# Designing a nanobody against a bacterial DksA/TraR protein

The target is a bacterial zinc finger DksA/TraR C4-type domain-containing protein.

Target sequence: MQYPKNLLQPIWEYLKKLETDLLTRKKQIAKEDPFADTARLNDNADDGTEAAEQFGHDQAEAMKGETEGVLSRVRGAMKRIDEGVYGKCMACGSMIDTDRLGIDPTAELCLSCAKKNNK

Starting nanobody, numbered sequentially rather than by an antibody scheme: EVQLVESGGGLVQPGGSLTLSCAASGSTLLFSYMAWYRQAPGKKRELVAGITSYGFTNYMDSVKGRFTISRDNAKNSVYLQMNSLRAEDTAVYYCTAIRLTGSPDSYDEYWGQGTLVTVSS

Here is the predicted structure of the unmutated complex.
Amino acid sequence: MQYPKNLLQPIWEYLKKLETDLLTRKKQIAKEDPFADTARLNDNADDGTEAAEQFGHDQAEAMKGETEGVLSRVRGAMKRIDEGVYGKCMACGSMIDTDRLGIDPTAELCLSCAKKNNK
Amino acid sequence: EVQLVESGGGLVQPGGSLTLSCAASGSTLLFSYMAWYRQAPGKKRELVAGITSYGFTNYMDSVKGRFTISRDNAKNSVYLQMNSLRAEDTAVYYCTAIRLTGSPDSYDEYWGQGTLVTVSS
């Protein structure tokens, strides 16, 4: 049994908005990356900034990776809504609790199956 | 490290109002879900209200119509406006936050230290 359409439609609209916000966040991370300004990176007038720029770039790459991971989860959840399987545990087929989906609308596993995969 | 700090608790008369605030530090990433829990002496901790990053809210039945949860995503902050307070609302109120990770079915959960609300005539 899957969730009714009147519950799924607001969830899908939220996931679509979240996708847009994550894409915007990804662009902002790229703009704030010290390596984004090649004219400044080519300036050798102050070598003391090169270590700070590398540190800032490494932080930007980590945030980009986390943002892309969340984006992938969001897109997967939207696809499952379109396929009519949203809210079913991908391991056992039982329905995922609405409390769990309220906290994480991208959840793929029910709580018990998620615990079995922890090692 | 992420830290959640509650404020706004205190002593108030029945029928009065308070606004609780929770400020996050140590993270620039958005929380997917933020919530207020409360625990009265001798009772189990219970969910009072929760809010997603997209504004969807849930409330325990006894506070519906009296409490309003809201959030400011730019500040990673959550608020609880408490109106028409009653003696049974007396408790320590805890702020919580959920941050999704890039790994499937994985998230980090954070808790504040709590702020005391006392409703007494």
């Amino acid at each position: 049994m899957q969730y009714p359409k009147n519950l799924l439609q607001p969830i899908w609209e939220y996931l679509k908005k979240l996708e847009t916000d994550l894409l915007t966040r990804k662009k902002q991370i790229a703009k704030e990356d010290p390596f984004a300004d090649t004219a400044r990176l080519n300036d050798n007038a102050d070598d003391g900034t090169e270590a700070a720029e590398q540190f800032g770039h490494d932080q930007a790459e980590a945030m980009k990776g986390e943002t892309e991971g969340v984006l992938s989860r969001v897109r997967g959840a939207m696809k499952r809504i379109d396929e009519g399987v949203y809210g079913k545990c991908m391991a056992c087929g039982s329905m995922i609790d609405t409390d769990r989906l309220g906290i994480d609308p991208t959840a793929e596993l029910c709580l018990s199956c998620a615990k079995k995969n922890n090692k | 490290e992420v830290q959640l700090v509650e404020s706004g608790g205190g002593l108030v008369q029945p029928g009065g109002s308070l606004t609780l605030s929770c400020a996050a530090s140590g993270s620039t990433l958005l929380f997917s879900y933020m919530a207020w829990y409360r625990q009265a002496p001798g009772k189990k901790r219970e969910l009072v209200a929760g809010i997603t990053s997209y504004g969807f809210t849930n409330y325990m039945d006894s506070v519906k119509g009296r409490f309003t949860i809201s959030r400011d995503n730019a500040k990673n902050s959550v608020y609880l406006q408490m109106n028409s307070l009653r003696a049974e609302d007396t408790a320590v109120y805890y702020c919580t936050a959920i941050r999704l990770t890039g790994s499937p079915d994985s998230y980090d959960e954070y808790w504040g230290q709590g702020t005391l609300v006392t409703v007494s005539s």

All structures and outcomes here are computed predictions, untested by experiment.

## CDR2 and CDR3 at the target surface

The first trial changes CDR2: in the Ser53Met variant, the binder's predicted hold on the target is about the same. Serine hydrogen-bonds to the target's Tyr14, whereas methionine rests against it. Tyrosine offers both a hydroxyl and a ring, so a polar partner and a nonpolar one may serve similarly. The starting design remains the running best.

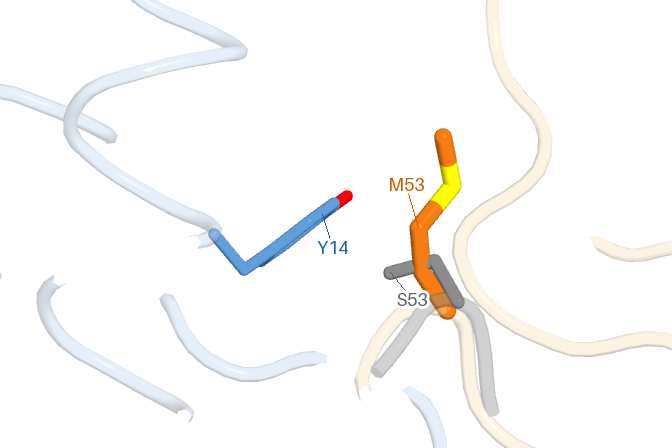
Ser53Met beside target Tyr14, with the old binder laid onto the new pose, the old side chain gray, the new one orange and target residues blue. Dashes in these pictures mark polar contacts in a single prediction; the discussion ignores those that don't recur across predictions.

In the modelled complex, the CDR3 variant Asp105Ile binds less favorably than the running best. Aspartate forms a salt bridge with the target's Arg100 and hydrogen-bonds to the backbone of target Glu108 and Leu109, which probably outweighs sitting near the target's acidic Asp104 and Glu108. An isoleucine side chain can make neither kind of bond, and the variant cannot be placed reliably.

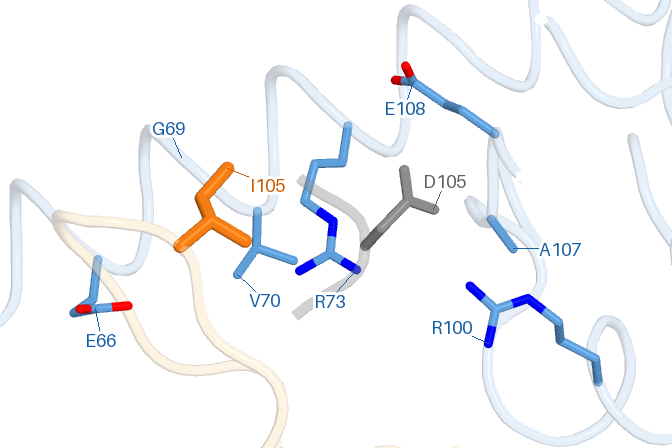
Asp105Ile laid onto the earlier design's pose, near target Arg73, Arg100 and Glu108.

Versus the running best, Gly102Ser in CDR3 is predicted to bind about equally well. Serine keeps glycine's backbone hydrogen bond to the target's Glu66, adds a side-chain bond to it, and lies against target Glu66 and Gly69. Binder Leu29, Leu30 and Tyr54 also gain packing. Added contacts need not add up to a better design, and the change is not kept.

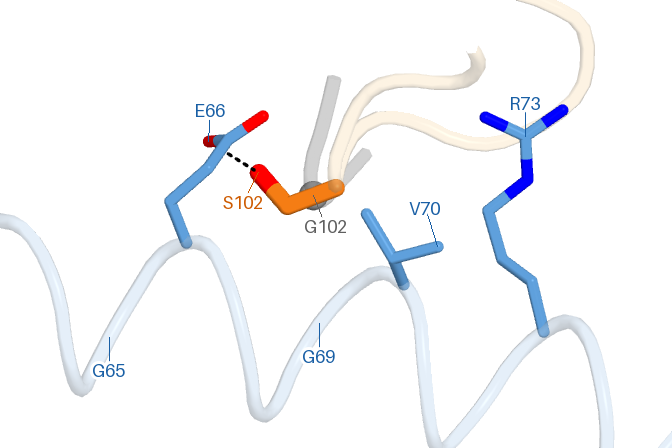
Gly102Ser with target Glu66, Gly69, Val70 and Arg73.

## CDR1 and the target's helices

In the Phe31Ile variant, the binder's computed hold is far stronger. Phenylalanine has no steady target contact, and isoleucine only grazes the target's Tyr14. The gains appear next door: binder Leu29 now packs against target Leu18 and Asp21, and binder Leu30 against target Val70, although binder Gly102 loses its backbone bond to target Glu66. The smaller, branched side chain may let CDR1 settle its leucines against the helices. This variant becomes the running best.

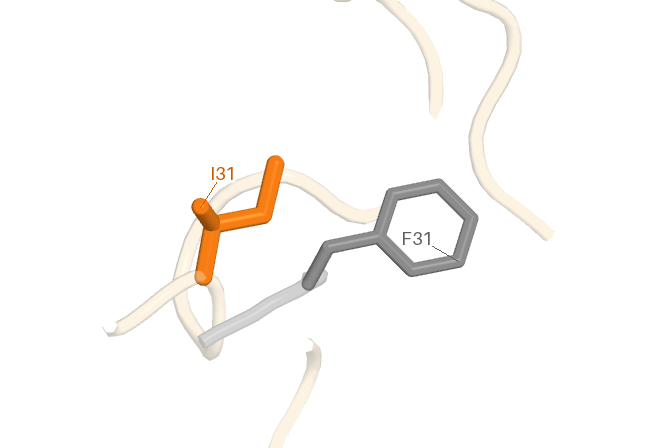
Phe31Ile, with no target residue close enough to be drawn.

Modelled with the target, the Leu30Arg variant binds far less favorably than the running best. Leucine makes a nonpolar contact with the target's Val70, while the arginine variant has no dependable pose. A likely reason is that burying a charge costs its interactions with water, and valine offers nothing in return.

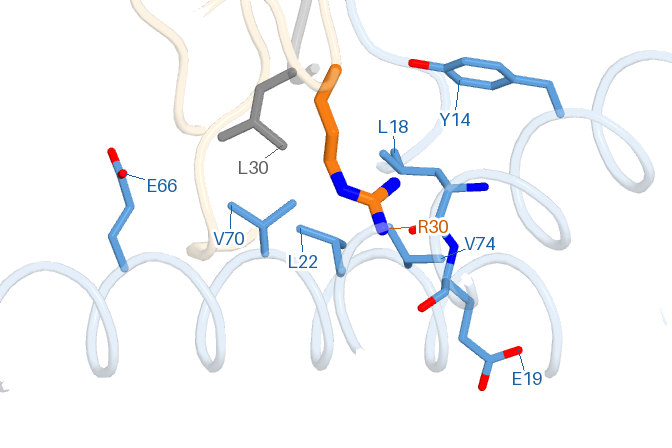
Leu30Arg laid onto the earlier design's pose, near target Leu18, Leu22, Glu66 and Val70.

## The aromatic side chains of CDR2

Against the running best, Tyr54Asn is expected to bind far worse. In the running best, this tyrosine fits among the target's Pro10, Ile11, Tyr14 and Pro105 and hydrogen-bonds to the backbone of target Leu101. The variant's placement is uncertain. Asparagine can also form hydrogen bonds, but it probably lacks the reach and broad nonpolar face to fill this site.

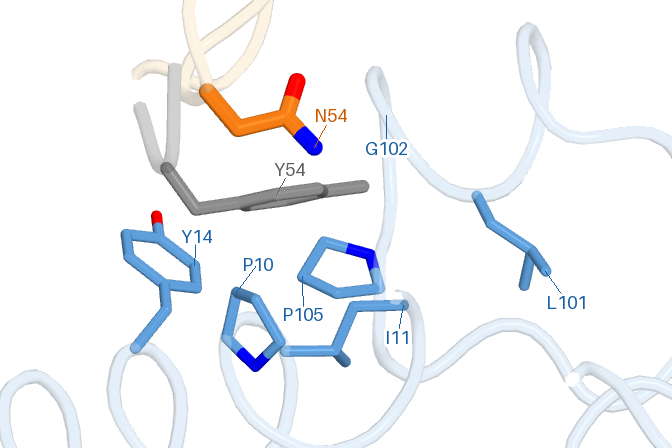
Tyr54Asn among target Pro10, Ile11, Tyr14, Leu101 and Pro105.

With Phe56Leu, the binder's predicted hold is weaker. Phenylalanine covers the target's Leu7 and Pro10, whereas leucine only brushes that Leu7. Both side chains are hydrophobic, so the ring's size and flat shape seem to matter on this stretch of helix.

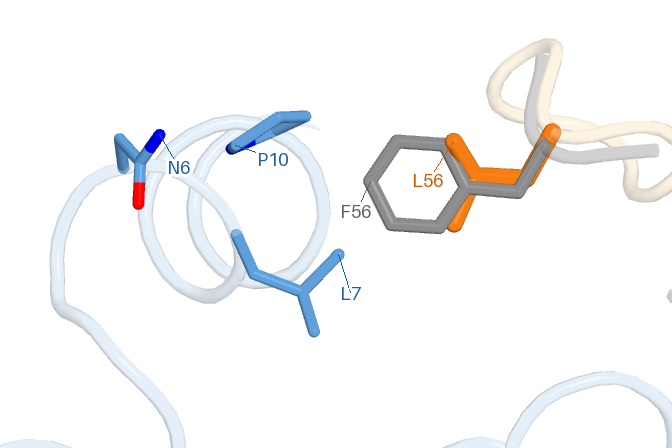
Phe56Leu beside target Asn6, Leu7 and Pro10.

## Around the target's Arg73, Gly102 and Glu108

In the computed complex, the CDR3 variant Thr101Tyr binds far less favorably than the running best. Threonine's backbone hydrogen-bonds to the target's Arg73, and with tyrosine no trustworthy pose emerges. Tyrosine has the same backbone atoms, so the difficulty may lie in accommodating its ring.

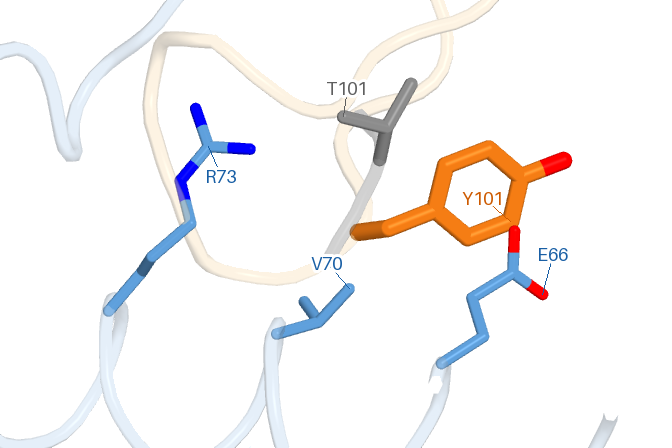
Thr101Tyr laid onto the earlier design's pose, with target Glu66, Val70 and Arg73.

Versus the running best, Thr52Tyr in CDR2 is predicted to bind worse. Threonine sits against the target's Gly102. Tyrosine keeps that contact, reaches target Ile103 and hydrogen-bonds to target Asp99. However, binder Tyr54 loses its bond to target Leu101 and its packing against target Pro105. The larger residue appears to gain its contacts at the expense of a more valuable neighbor.

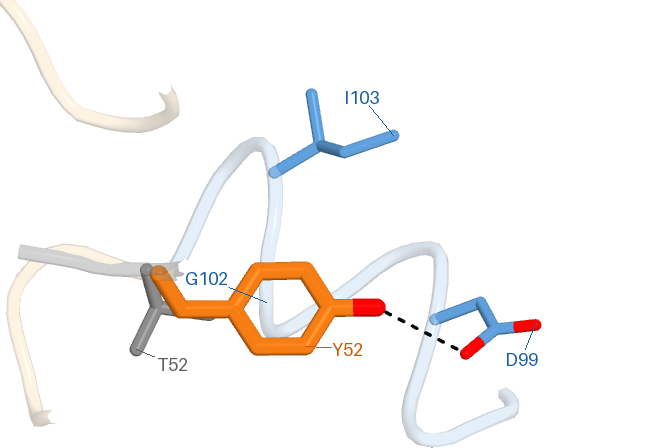
Thr52Tyr with target Asp99, Gly102 and Ile103.

In the CDR3 variant Pro104Glu, the binder's modelled hold is weaker. Proline only skims the target's Arg73 and Glu108, while glutamate puts a negative charge beside the latter. Binder Asp105 loses its contacts with that same Glu108, and binder Arg99 comes near the target's Arg25, another pairing of like charges. Repulsion and the loss of proline's rigidity could both contribute.

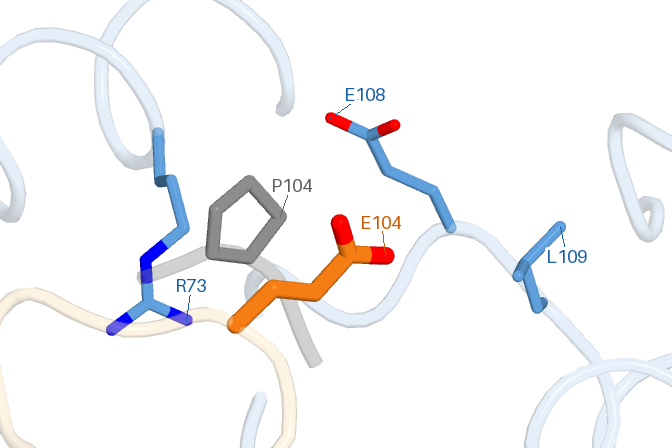
Pro104Glu near target Arg73, Glu108 and Leu109.

## CDR1 near the target's Tyr14 and Ile103

Modelled in the complex, Ile31Arg binds far less favorably than the running best. Isoleucine's light touch on the target's Tyr14 gives way to a binder that cannot be positioned with confidence. Since phenylalanine also fares much worse than isoleucine, this position seems to suit a compact nonpolar side chain, despite making little direct contact.

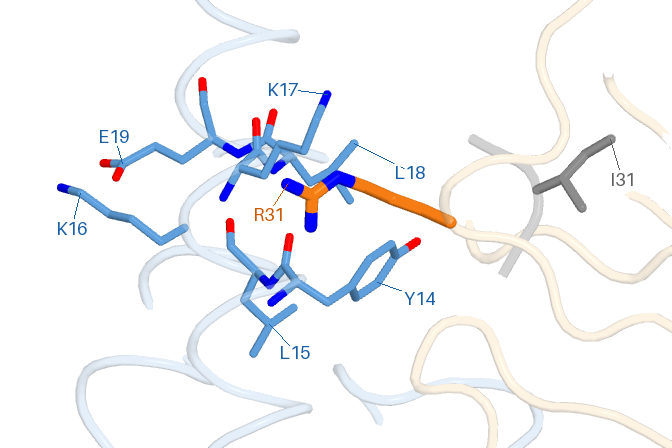
Ile31Arg laid onto the earlier design's pose, beside target Tyr14, Lys17 and Leu18.

Compared with the running best, Tyr33Ser is predicted to bind better. Tyrosine leans on the target's Ile103, whereas serine hardly reaches target Gly102 and Ile103. The contacts alone do not explain the gain, though removing a bulky ring might ease crowding. Tyr33Ser joins Phe31Ile in the running best.

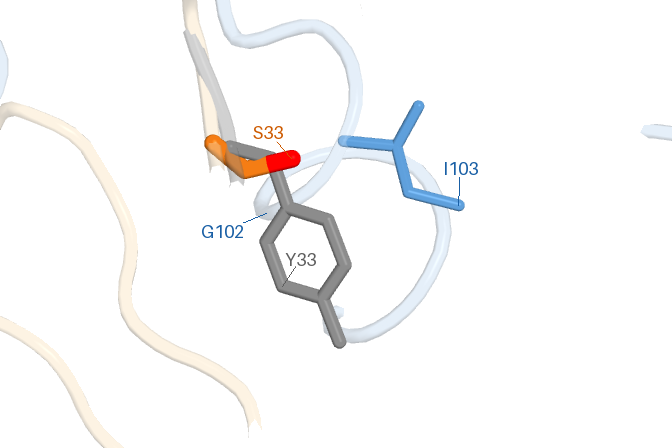
Tyr33Ser beside target Gly102 and Ile103.

In the Ser32Asp variant, the expected hold on the target is far weaker. Serine hydrogen-bonds to the backbone of the target's Ile103, and the aspartate variant has no reliable placement. Serine's hydroxyl can donate a hydrogen bond, which a charged aspartate side chain cannot, and the added charge may also be unwelcome near the target's Asp104.

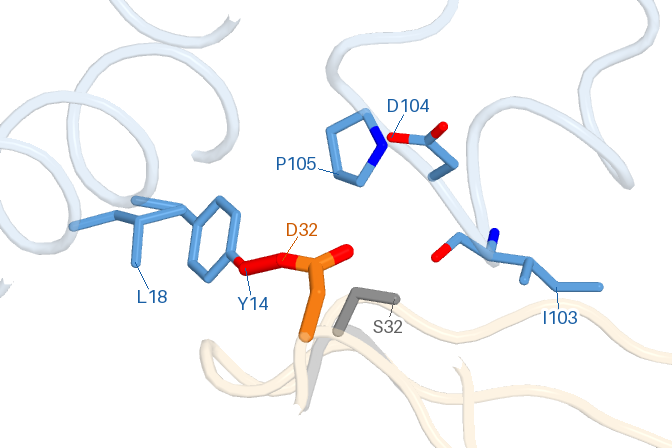
Ser32Asp with target Tyr14, Ile103, Asp104 and Pro105.

## CDR3 along the target's loop and neighboring helix

In the modelled complex, Asp105Arg binds far less favorably than the running best. The salt bridge to the target's Arg100 and the bonds to the backbone of target Glu108 and Leu109 disappear, and arginine lies against target Asn118 instead. Reversing the charge plausibly turns an attraction to Arg100 into a repulsion.

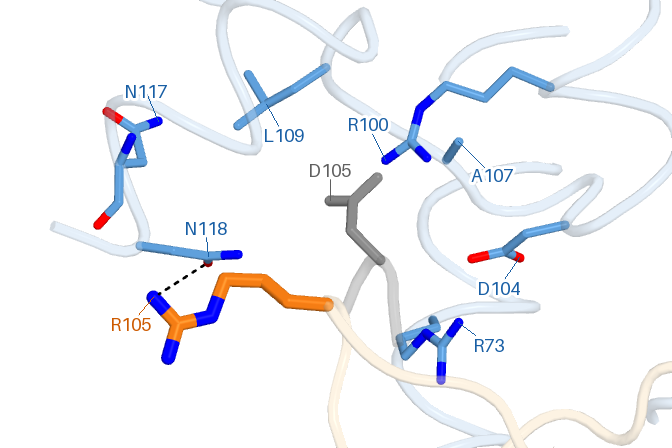
Asp105Arg with target Arg100, Asp104, Leu109 and Asn118.

Versus the running best, Leu100Met is computed to bind about equally well. Either side chain packs against the target's Asp104. A backbone bond to target Arg73 passes from binder Ser103 to binder Gly102, binder Ile98 loses contact with target Ile103, and binder Asp105 is no longer close to the like charge of target Asp104. These shifts may roughly cancel, and leucine stays.

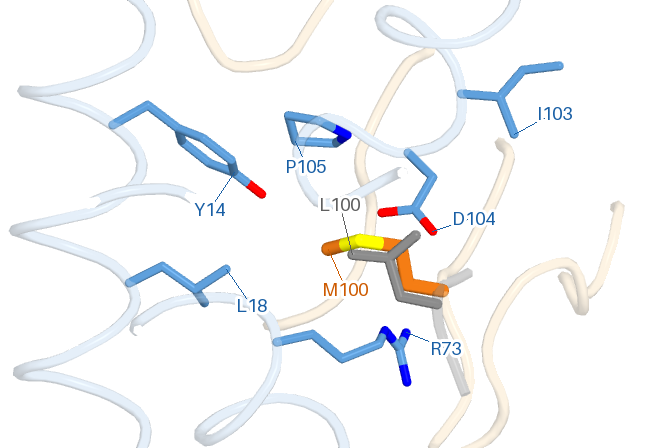
Leu100Met near target Arg73, Ile103 and Asp104.

With Thr101Trp, the binder's predicted hold is weaker. Tryptophan preserves the backbone bond to the target's Arg73 and adds packing against target Glu66. Elsewhere, binder Tyr54 loses its packing with target Tyr14 and Pro105, as does binder Asp105 with target Glu108. As with tyrosine, a ring here may disturb how the binder sits, though the contacts do not explain why tyrosine's setback is larger.

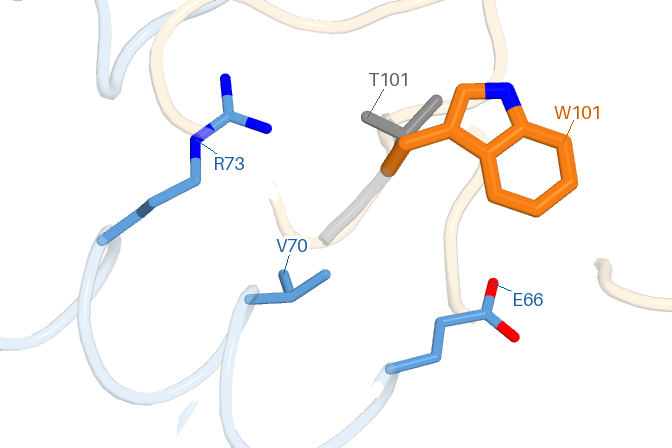
Thr101Trp beside target Glu66, Val70 and Arg73.

Modelled with the target, the Asp108Tyr variant binds less favorably than the running best. Neither residue at this binder position makes a steady target contact, so the contacts offer no explanation. An effect on CDR3's shape or the binder's overall charge is possible.

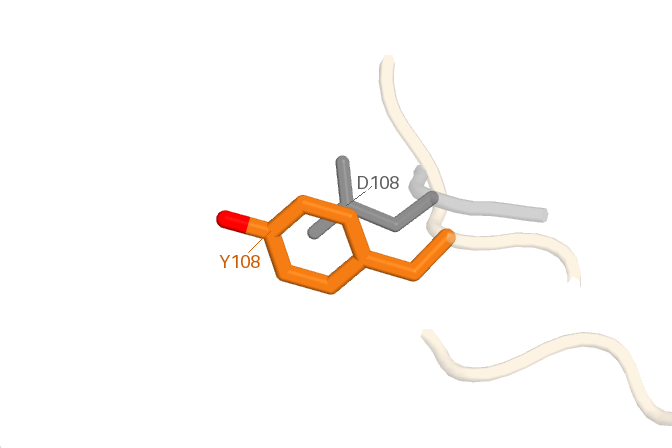
Asp108Tyr, with no target residue near enough to be drawn.

Against the running best, Asp105Leu is predicted to bind far worse. Leucine gives up aspartate's bonds to the target's Arg100, Glu108 and Leu109 and makes only glancing contact with target Asn118. The pose shifts: binder Ile98 leaves target Ile103, and binder Ser103 and Ser106 lose their backbone bonds to target Arg73. Together with the isoleucine and arginine results, this suggests that aspartate's carboxylate anchors CDR3.

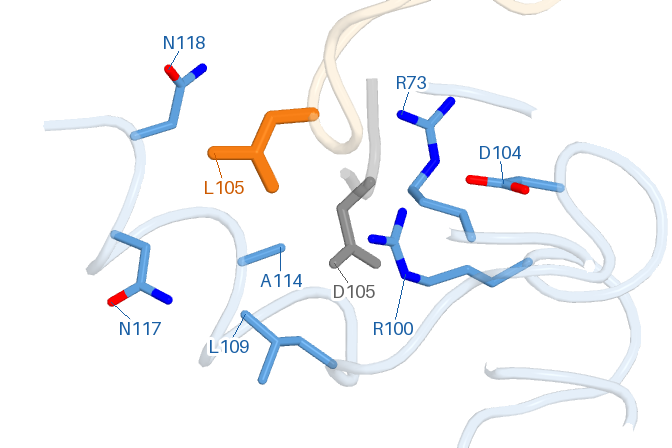
Asp105Leu with target Arg73, Arg100, Leu109 and Asn118.

## The whole interface

The best design overall carries Phe31Ile and Tyr33Ser. It is predicted to bind far better than the start, with moderate confidence in the modelled interface.

Its sequence is: EVQLVESGGGLVQPGGSLTLSCAASGSTLLISSMAWYRQAPGKKRELVAGITSYGFTNYMDSVKGRFTISRDNAKNSVYLQMNSLRAEDTAVYYCTAIRLTGSPDSYDEYWGQGTLVTVSS

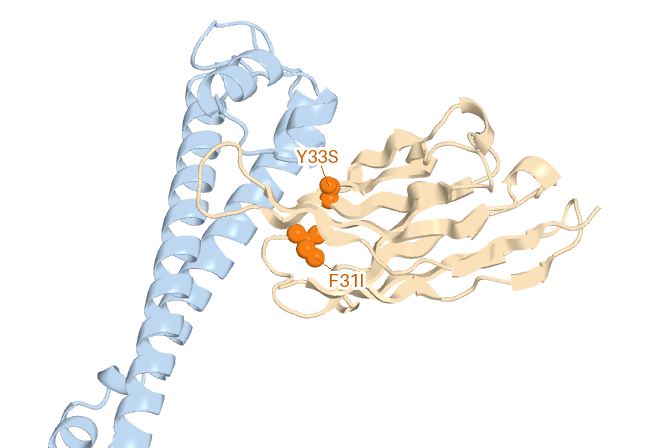
The whole final complex, with the target pale blue, the binder pale orange and the side chains changed by Phe31Ile and Tyr33Ser as orange spheres.

Against the target's helices, the predictions favor well-fitted hydrophobic side chains. In CDR1, Leu29 meets target Leu18 and Asp21, and Leu30 meets target Val70, apparently helped by a compact isoleucine at binder position 31. In CDR2, they favor the rings of Tyr54 and Phe56 around target Pro10, with the tyrosine also bonding to the backbone of target Leu101.

Near the target's Gly102 and Ile103, small polar residues fare best: binder Ser32, Ser33 and Thr52. In CDR3, the predictions favor Asp105 for pairing with target Arg100 and the nearby loop backbone, along with a shape that presents the backbone of binder Thr101, Ser103 and Ser106 to target Arg73. There is some freedom at binder positions 53 and 100, which tolerate methionine, and at 102, which tolerates serine.

On the binder, the predictions argue against arginine at 30 or 31, an acidic residue at 32 or 104, a bulky ring at 31, 33, 52, 101 or 108, and giving up Tyr54, Phe56 or Asp105. They favor keeping the contacts of Tyr54 and Asp105 intact over gaining new ones at their expense.